The target is a C40 family peptidase from the Terrabacteria group: MSVATAYLGTPYVWGGAAPGGFDCSGLVQYVYAQLGIRLPRVDTAQRAAGVEVSALDARPGDLVWKPGHIGIYIGGGRMIHAPKPGDVVKIASVDAVGMTTFVRVG

The starting binder is a nanobody (VHH): QVKLEESGGGLVQAGGSLRLSCAASGRTSGISMMGWFRQTPGKERELVAAIILEYDATHYADSVKGRFTISRDNAKSTVYLQMNSLKPEDTAVYYCAASDESIDDWYWGPGTQVTVSS

The predicted pose of the binder on its target:
């Protein structure tokens, strides 16, 4: 998952899905496209595109989701996400953001 | 609790240089990123430059690439922004900021004015 780290600091842009600006699901879609995996545009469809795994089985690269938000797990209870307008792509605690679901794609 | 204090702002002529400093104090555990945002009246804050501490990597806004350099002092909790080839459009309040991953939020300094005259 070193691909996601390349975009740390990129502005949040509602509707953004490319370098220069991302929303939460746009970041996920773009990062996975770099790995050769096409994901849907919206967070709920991205959650549905994979298989739910337990937090104990989660590994770097899995998606983390809650209704209305999605990010990329990097291990250690941490994720990379595009959080909200006015913010940037950054590292955050899965628990601090209140993510509920881990999903494995591929 | 992190406290951030900026210094080094001021008035400079176009083409000139300034160096901003940001001293962090307090508990810095959980800080993943430090850097500067800037804000002009009527616009949202924008990230200018940041250091991602875990990866020892830097990020720059496109508008400042090649002109601004962010660095840190390994012996101190201090981050610097060297601003060269300044333009009037760089005029803004510059805020030091530190991202705390444990709360998914930023600590902010009080801000320092940078004014670039033509």

The target site combines helical residues (Thr5, Ala96, Val97), strand residues (Arg78, His81, Lys90 to Ser93) and loops (Leu8 to Thr10, Asp87 to Val89). Numbering is sequential along each chain, and all mutations are in the binder. Structures and effects alike come from computational prediction, not measurement. Each mutant is compared with the baseline, the best design so far.

## Mutant 1

Methionine 33 to glycine accompanies aspartate 104 to serine. Met33 grazes both target loops, while Asp104 hydrogen-bonds to target His81, forms a salt bridge with Lys90 and packs against Ala92 and Val97. The pair is expected to hurt greatly, and no reliable pose emerges. Lost charge pairing or a loosened CDR1 could be responsible.

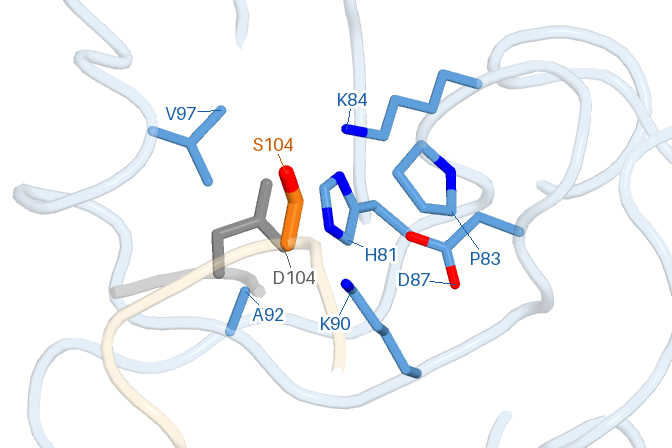
Aspartate 104 to serine, overlaid on the baseline pose near His81 and Lys90, with the old side chain gray, the new orange and target residues blue. Throughout, dashed lines are the polar contacts of just the one model drawn; the text counts only contacts that most of the models share.

## Mutant 2

Serine 102 to asparagine, at the edge of target Ser93 and Ala96, joins aspartate 104 to glycine, which removes the partner of target Lys90. Little change is expected, and the baseline stays. The Gly104 backbone hydrogen-bonds to Lys90, perhaps compensating for the salt bridge, while binder Asp105 sits near the like-charged target Asp87.

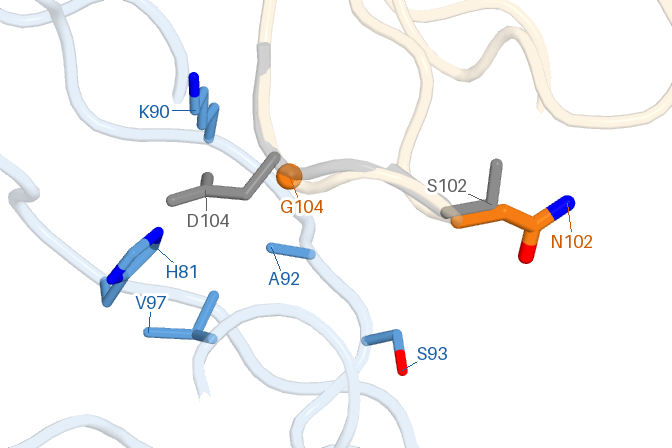
Aspartate 104 to glycine and serine 102 to asparagine, beside target Lys90 and Ser93.

## Mutant 3

CDR3 takes glutamate 101 to aspartate, serine 102 to glycine and aspartate 105 to glutamine. Glu101 pairs with target Arg78, packs against it, Ile91 and Ala92, and bonds backbone to backbone with Ser93; the others make marginal contact. These mutations are expected to hurt severely. The complex becomes uncertain, possibly because aspartate has less reach and glycine makes the loop floppier.

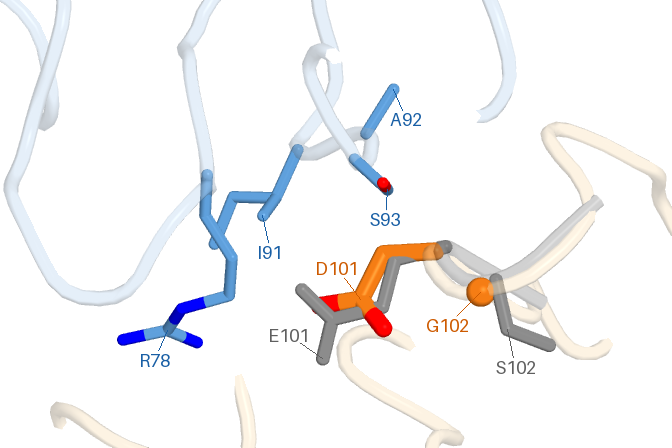
Glutamate 101 to aspartate and serine 102 to glycine, near target Arg78 and Ser93.

## Mutant 4

This mutant combines serine 99 to aspartate, isoleucine 103 to threonine and tryptophan 106 to tyrosine. Ser99 brushes target Lys90 and Ile91, Ile103 brushes Ala96, and Trp106 hydrogen-bonds to Asp87 while resting on Val88. The set is expected to hurt badly, with no dependable pose. A smaller ring may fail to serve both of Trp106's partners.

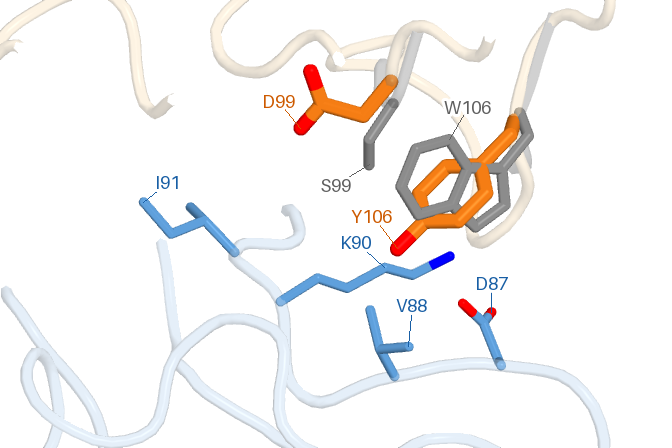
Tryptophan 106 to tyrosine and serine 99 to aspartate, overlaid on the baseline pose by target Asp87, Val88 and Lys90.

## Mutant 5

Serine 102 to tyrosine and aspartate 105 to tyrosine alter residues that only skim the target, the first at Ser93 and Ala96, the second at Lys90. Together they are expected to hurt greatly. No convincing complex forms; such faint contacts explain little, though two bulky rings could distort CDR3.

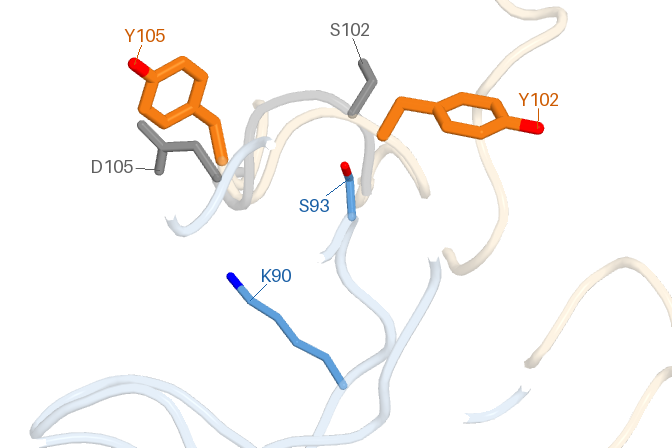
Serine 102 and aspartate 105 to tyrosine, overlaid on the baseline pose near target Ser93 and Lys90.

## Mutant 6

Methionine 33 to glutamine comes with serine 99 to alanine. Both lightly touch the target near Lys90. The combination is expected to hurt sharply, leaving the pose unresolved. These residues may support the binder's loop shapes more than they grip the target.

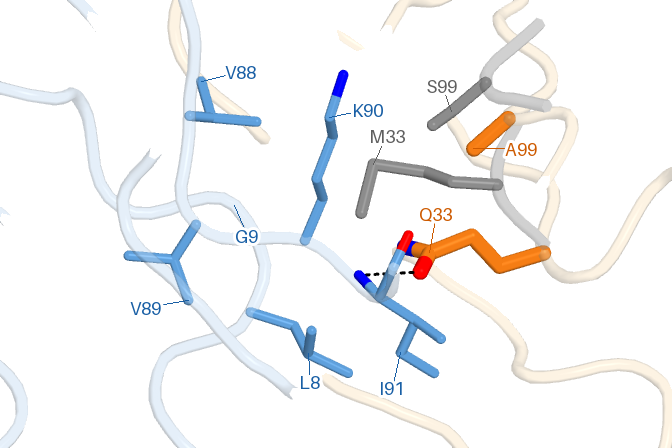
Methionine 33 to glutamine and serine 99 to alanine, facing target Leu8, Val88 and Lys90.

## Mutant 7

Serine 99 to isoleucine and serine 102 to arginine enlarge two residues bordering the target's Lys90 to Ser93 strand. This is expected to hurt a great deal, and the binder finds no trustworthy position. Crowding, or positive charge near an already basic strand, is a possible cause.

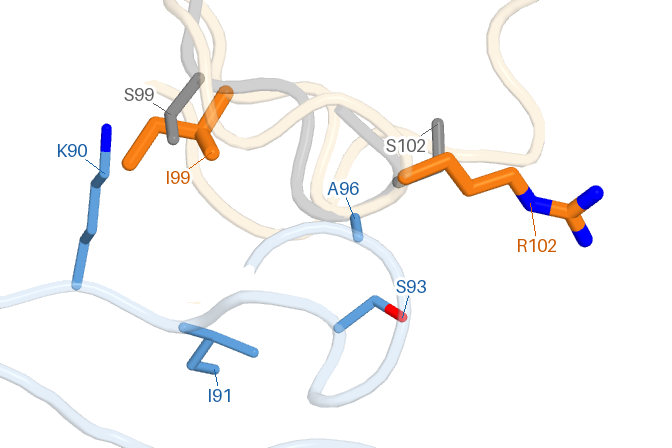
Serine 99 to isoleucine and serine 102 to arginine, along target Lys90, Ile91 and Ser93.

## Mutant 8

In CDR2, isoleucine 52 to leucine joins tyrosine 55 to phenylalanine. Both original residues lie against target Leu8, and Tyr55 also meets Thr5. The pair is expected to hurt. Leu52 retains Leu8 and the binder's Asp104 gains a backbone hydrogen bond to Lys90, but Phe55 loses steady contact. The altered branching at 52 may displace the neighboring ring.

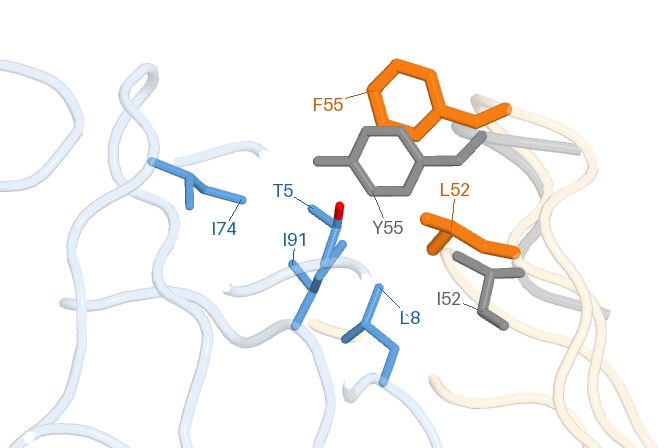
Isoleucine 52 to leucine and tyrosine 55 to phenylalanine, near target Thr5 and Leu8.

## Mutant 9

Histidine 59 to isoleucine is combined with serine 99 to alanine and serine 102 to arginine. His59 packs on target Gly9 and hydrogen-bonds to the Leu8 and Gly9 backbone; the serines are peripheral. The mutant is expected to hurt heavily and lacks a credible pose. Both serine mutations appeared in earlier losses, so Ile59 cannot be singled out.

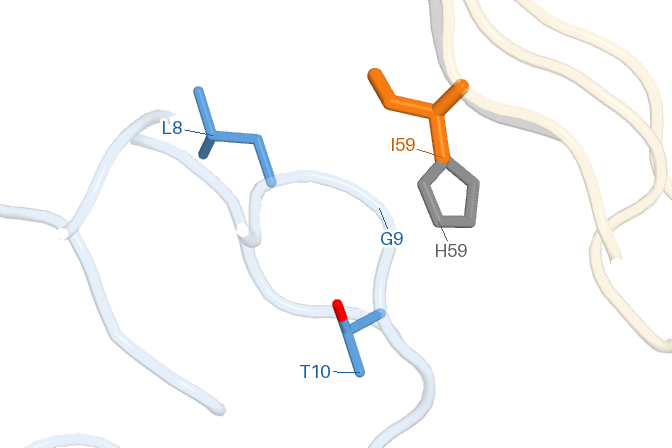
Histidine 59 to isoleucine, overlaid on the baseline pose beside target Leu8, Gly9 and Thr10.

## Mutant 10

The mutations are methionine 33 to proline, isoleucine 103 to arginine and aspartate 104 to serine. The first two sites make glancing contacts, whereas Asp104 engages target His81 and Lys90. They are expected to hurt severely. No pose is settled, perhaps because proline strains CDR1 or CDR3 turns more positive near Lys90.

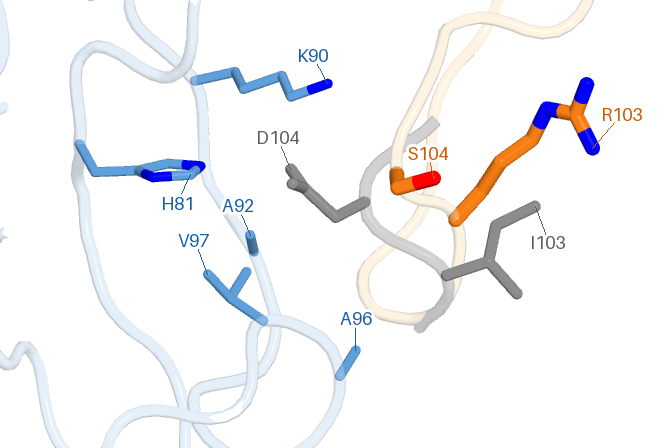
Aspartate 104 to serine and isoleucine 103 to arginine, overlaid on the baseline pose near target Lys90 and Ala96.

## Mutant 11

Serine 32 to tyrosine, tyrosine 55 to phenylalanine and tryptophan 106 to tyrosine affect contacts with target Ile91, with Thr5 and Leu8, and with Asp87 and Val88, respectively. The trio is expected to hurt greatly, and placement becomes unreliable. Tyr32 may be too large, and Tyr106 again accompanies a loss.

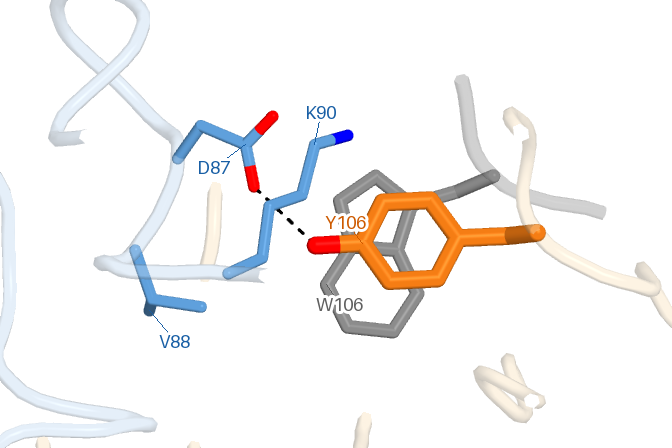
Tryptophan 106 to tyrosine, beside target Asp87, Val88 and Lys90.

## Mutant 12

Tyrosine 55 to phenylalanine returns with histidine 59 to phenylalanine and glutamate 101 to tyrosine. The original residues provide packing on target Thr5 and Leu8, hydrogen bonds to the Leu8 and Gly9 backbone, and a salt bridge to Arg78, respectively. The set is expected to help and becomes the baseline.

Phe55 keeps its partners and adds Ile91. Phe59 covers Gly9 without hydrogen bonds. Tyr101 gives up the salt bridge but retains the packing on Arg78, Ile91 and Ala92 and the backbone bond to Ser93. Broad aromatic contact plausibly outweighs the lost polar bonds, although no mutation is tested alone.

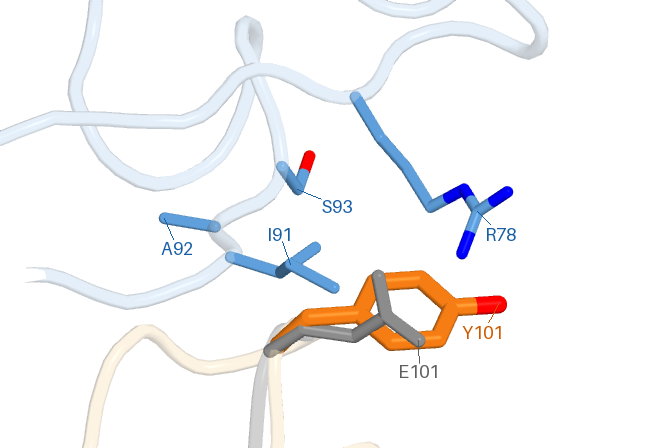
Glutamate 101 to tyrosine, against target Arg78, Ile91, Ala92 and Ser93.

## Mutant 13

Serine 99 to glutamate accompanies aspartate 104 to serine. Ser99 lightly touches target Lys90 and Ile91; Asp104 now pairs with Lys90 and packs on Ala92 and Val97. The two are expected to hurt badly, leaving no secure pose. Moving the negative charge to position 99 apparently does not preserve the arrangement.

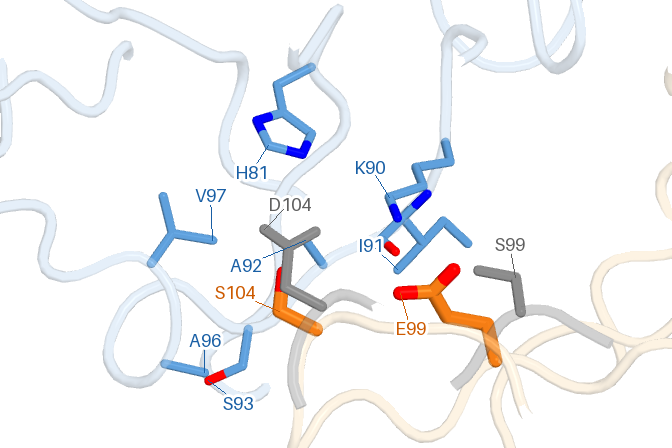
Aspartate 104 to serine and serine 99 to glutamate, around target Lys90, Ile91 and Val97.

## Mutant 14

Glutamate 54 to serine, phenylalanine 59 to tyrosine and aspartate 104 to asparagine alter the partners of target Arg78, Gly9 and Lys90, respectively. This mutant is expected to hurt. Tyr59 still covers Gly9, but Ser54 merely grazes Arg78 and Ile91, and Asn104 keeps only Val97. Losing both salt bridges is the likeliest reason.

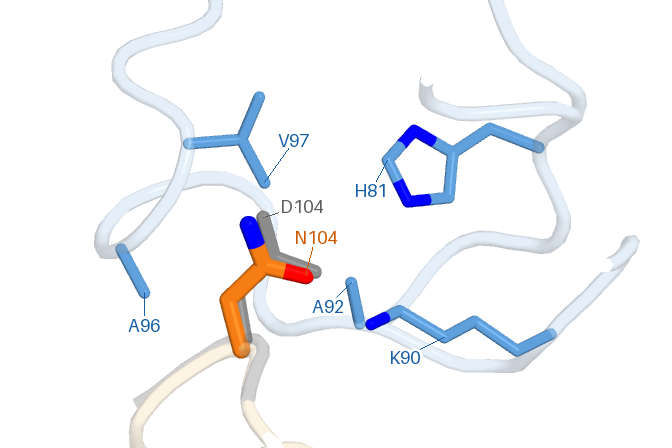
Aspartate 104 to asparagine, near target Lys90, Ala92 and Val97.

## Mutant 15

Methionine 34 to valine changes a residue with no steady target contact, and serine 99 to asparagine changes one that skims target Lys90 and Ile91. The pair is expected to help and is carried forward. Contacts at both positions stay the same, so they do not explain the gain.

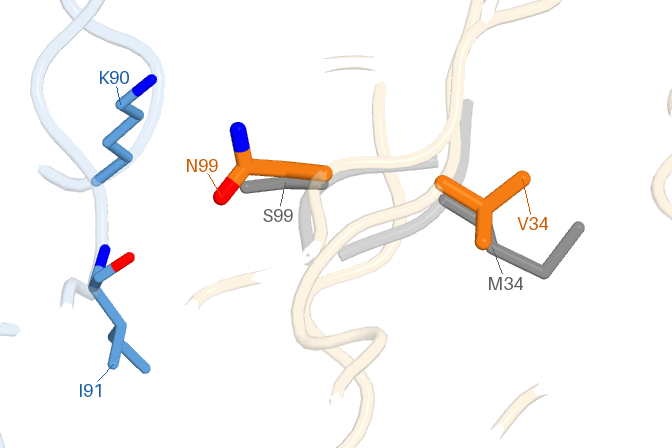
Serine 99 to asparagine and methionine 34 to valine, with target Lys90 and Ile91.

## Mutant 16

Glycine 30 to serine and alanine 57 to leucine replace residues with no lasting target contact. Both join the baseline, as together they are expected to help. Ser30 still makes no steady contact, while Leu57 reaches target Thr5, probably extending the nonpolar patch around binder Phe55.

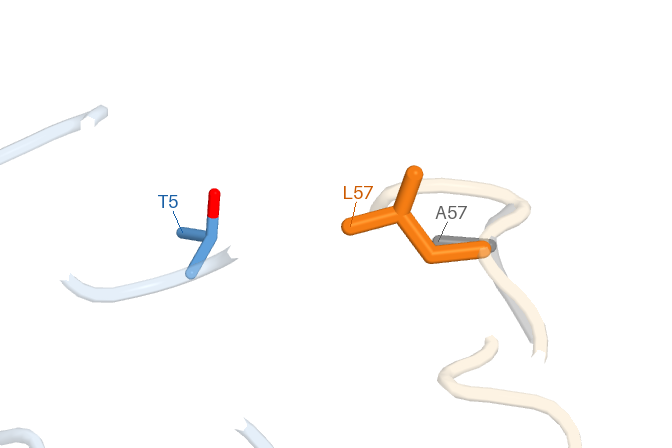
Alanine 57 to leucine, beside target Thr5.

## What the target wants

The best design is mutant 16, which has a confidently predicted interface and is expected to improve greatly on the start: QVKLEESGGGLVQAGGSLRLSCAASGRTSSISMVGWFRQTPGKERELVAAIILEFDLTFYADSVKGRFTISRDNAKSTVYLQMNSLKPEDTAVYYCAANDYSIDDWYWGPGTQVTVSS

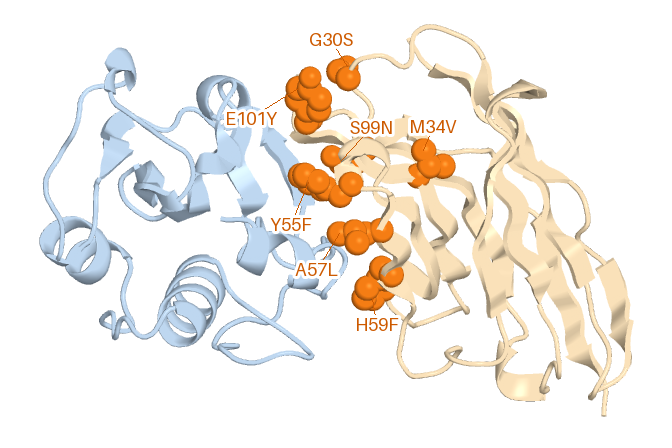
The final complex, with the target pale blue, the binder pale orange and side chains that differ from the start as orange spheres.

The predictions favor nonpolar and aromatic cover over target Thr5, Leu8 and Gly9, supplied by binder Leu47, Ile52, Phe55, Leu57 and Phe59. Along the target strand, they favor a small Ser32 against Ile91 and an aromatic Tyr101 that packs on Arg78, Ile91 and Ala92 while its backbone bonds to Ser93. Binder Trp106 supplies both a hydrogen bond to Asp87 and a broad ring for Val88. Acidic Glu54 and Asp104 complement target Arg78 and Lys90, although glycine at 104 is tolerated alongside Asn102.

The predictions disfavor removing both acids together, replacing Met33 or Trp106, and placing serine at 104 or bulky residues at 102. At 99, asparagine is the only replacement seen in an improved design. Because all these mutations come in combinations, their individual effects remain uncertain.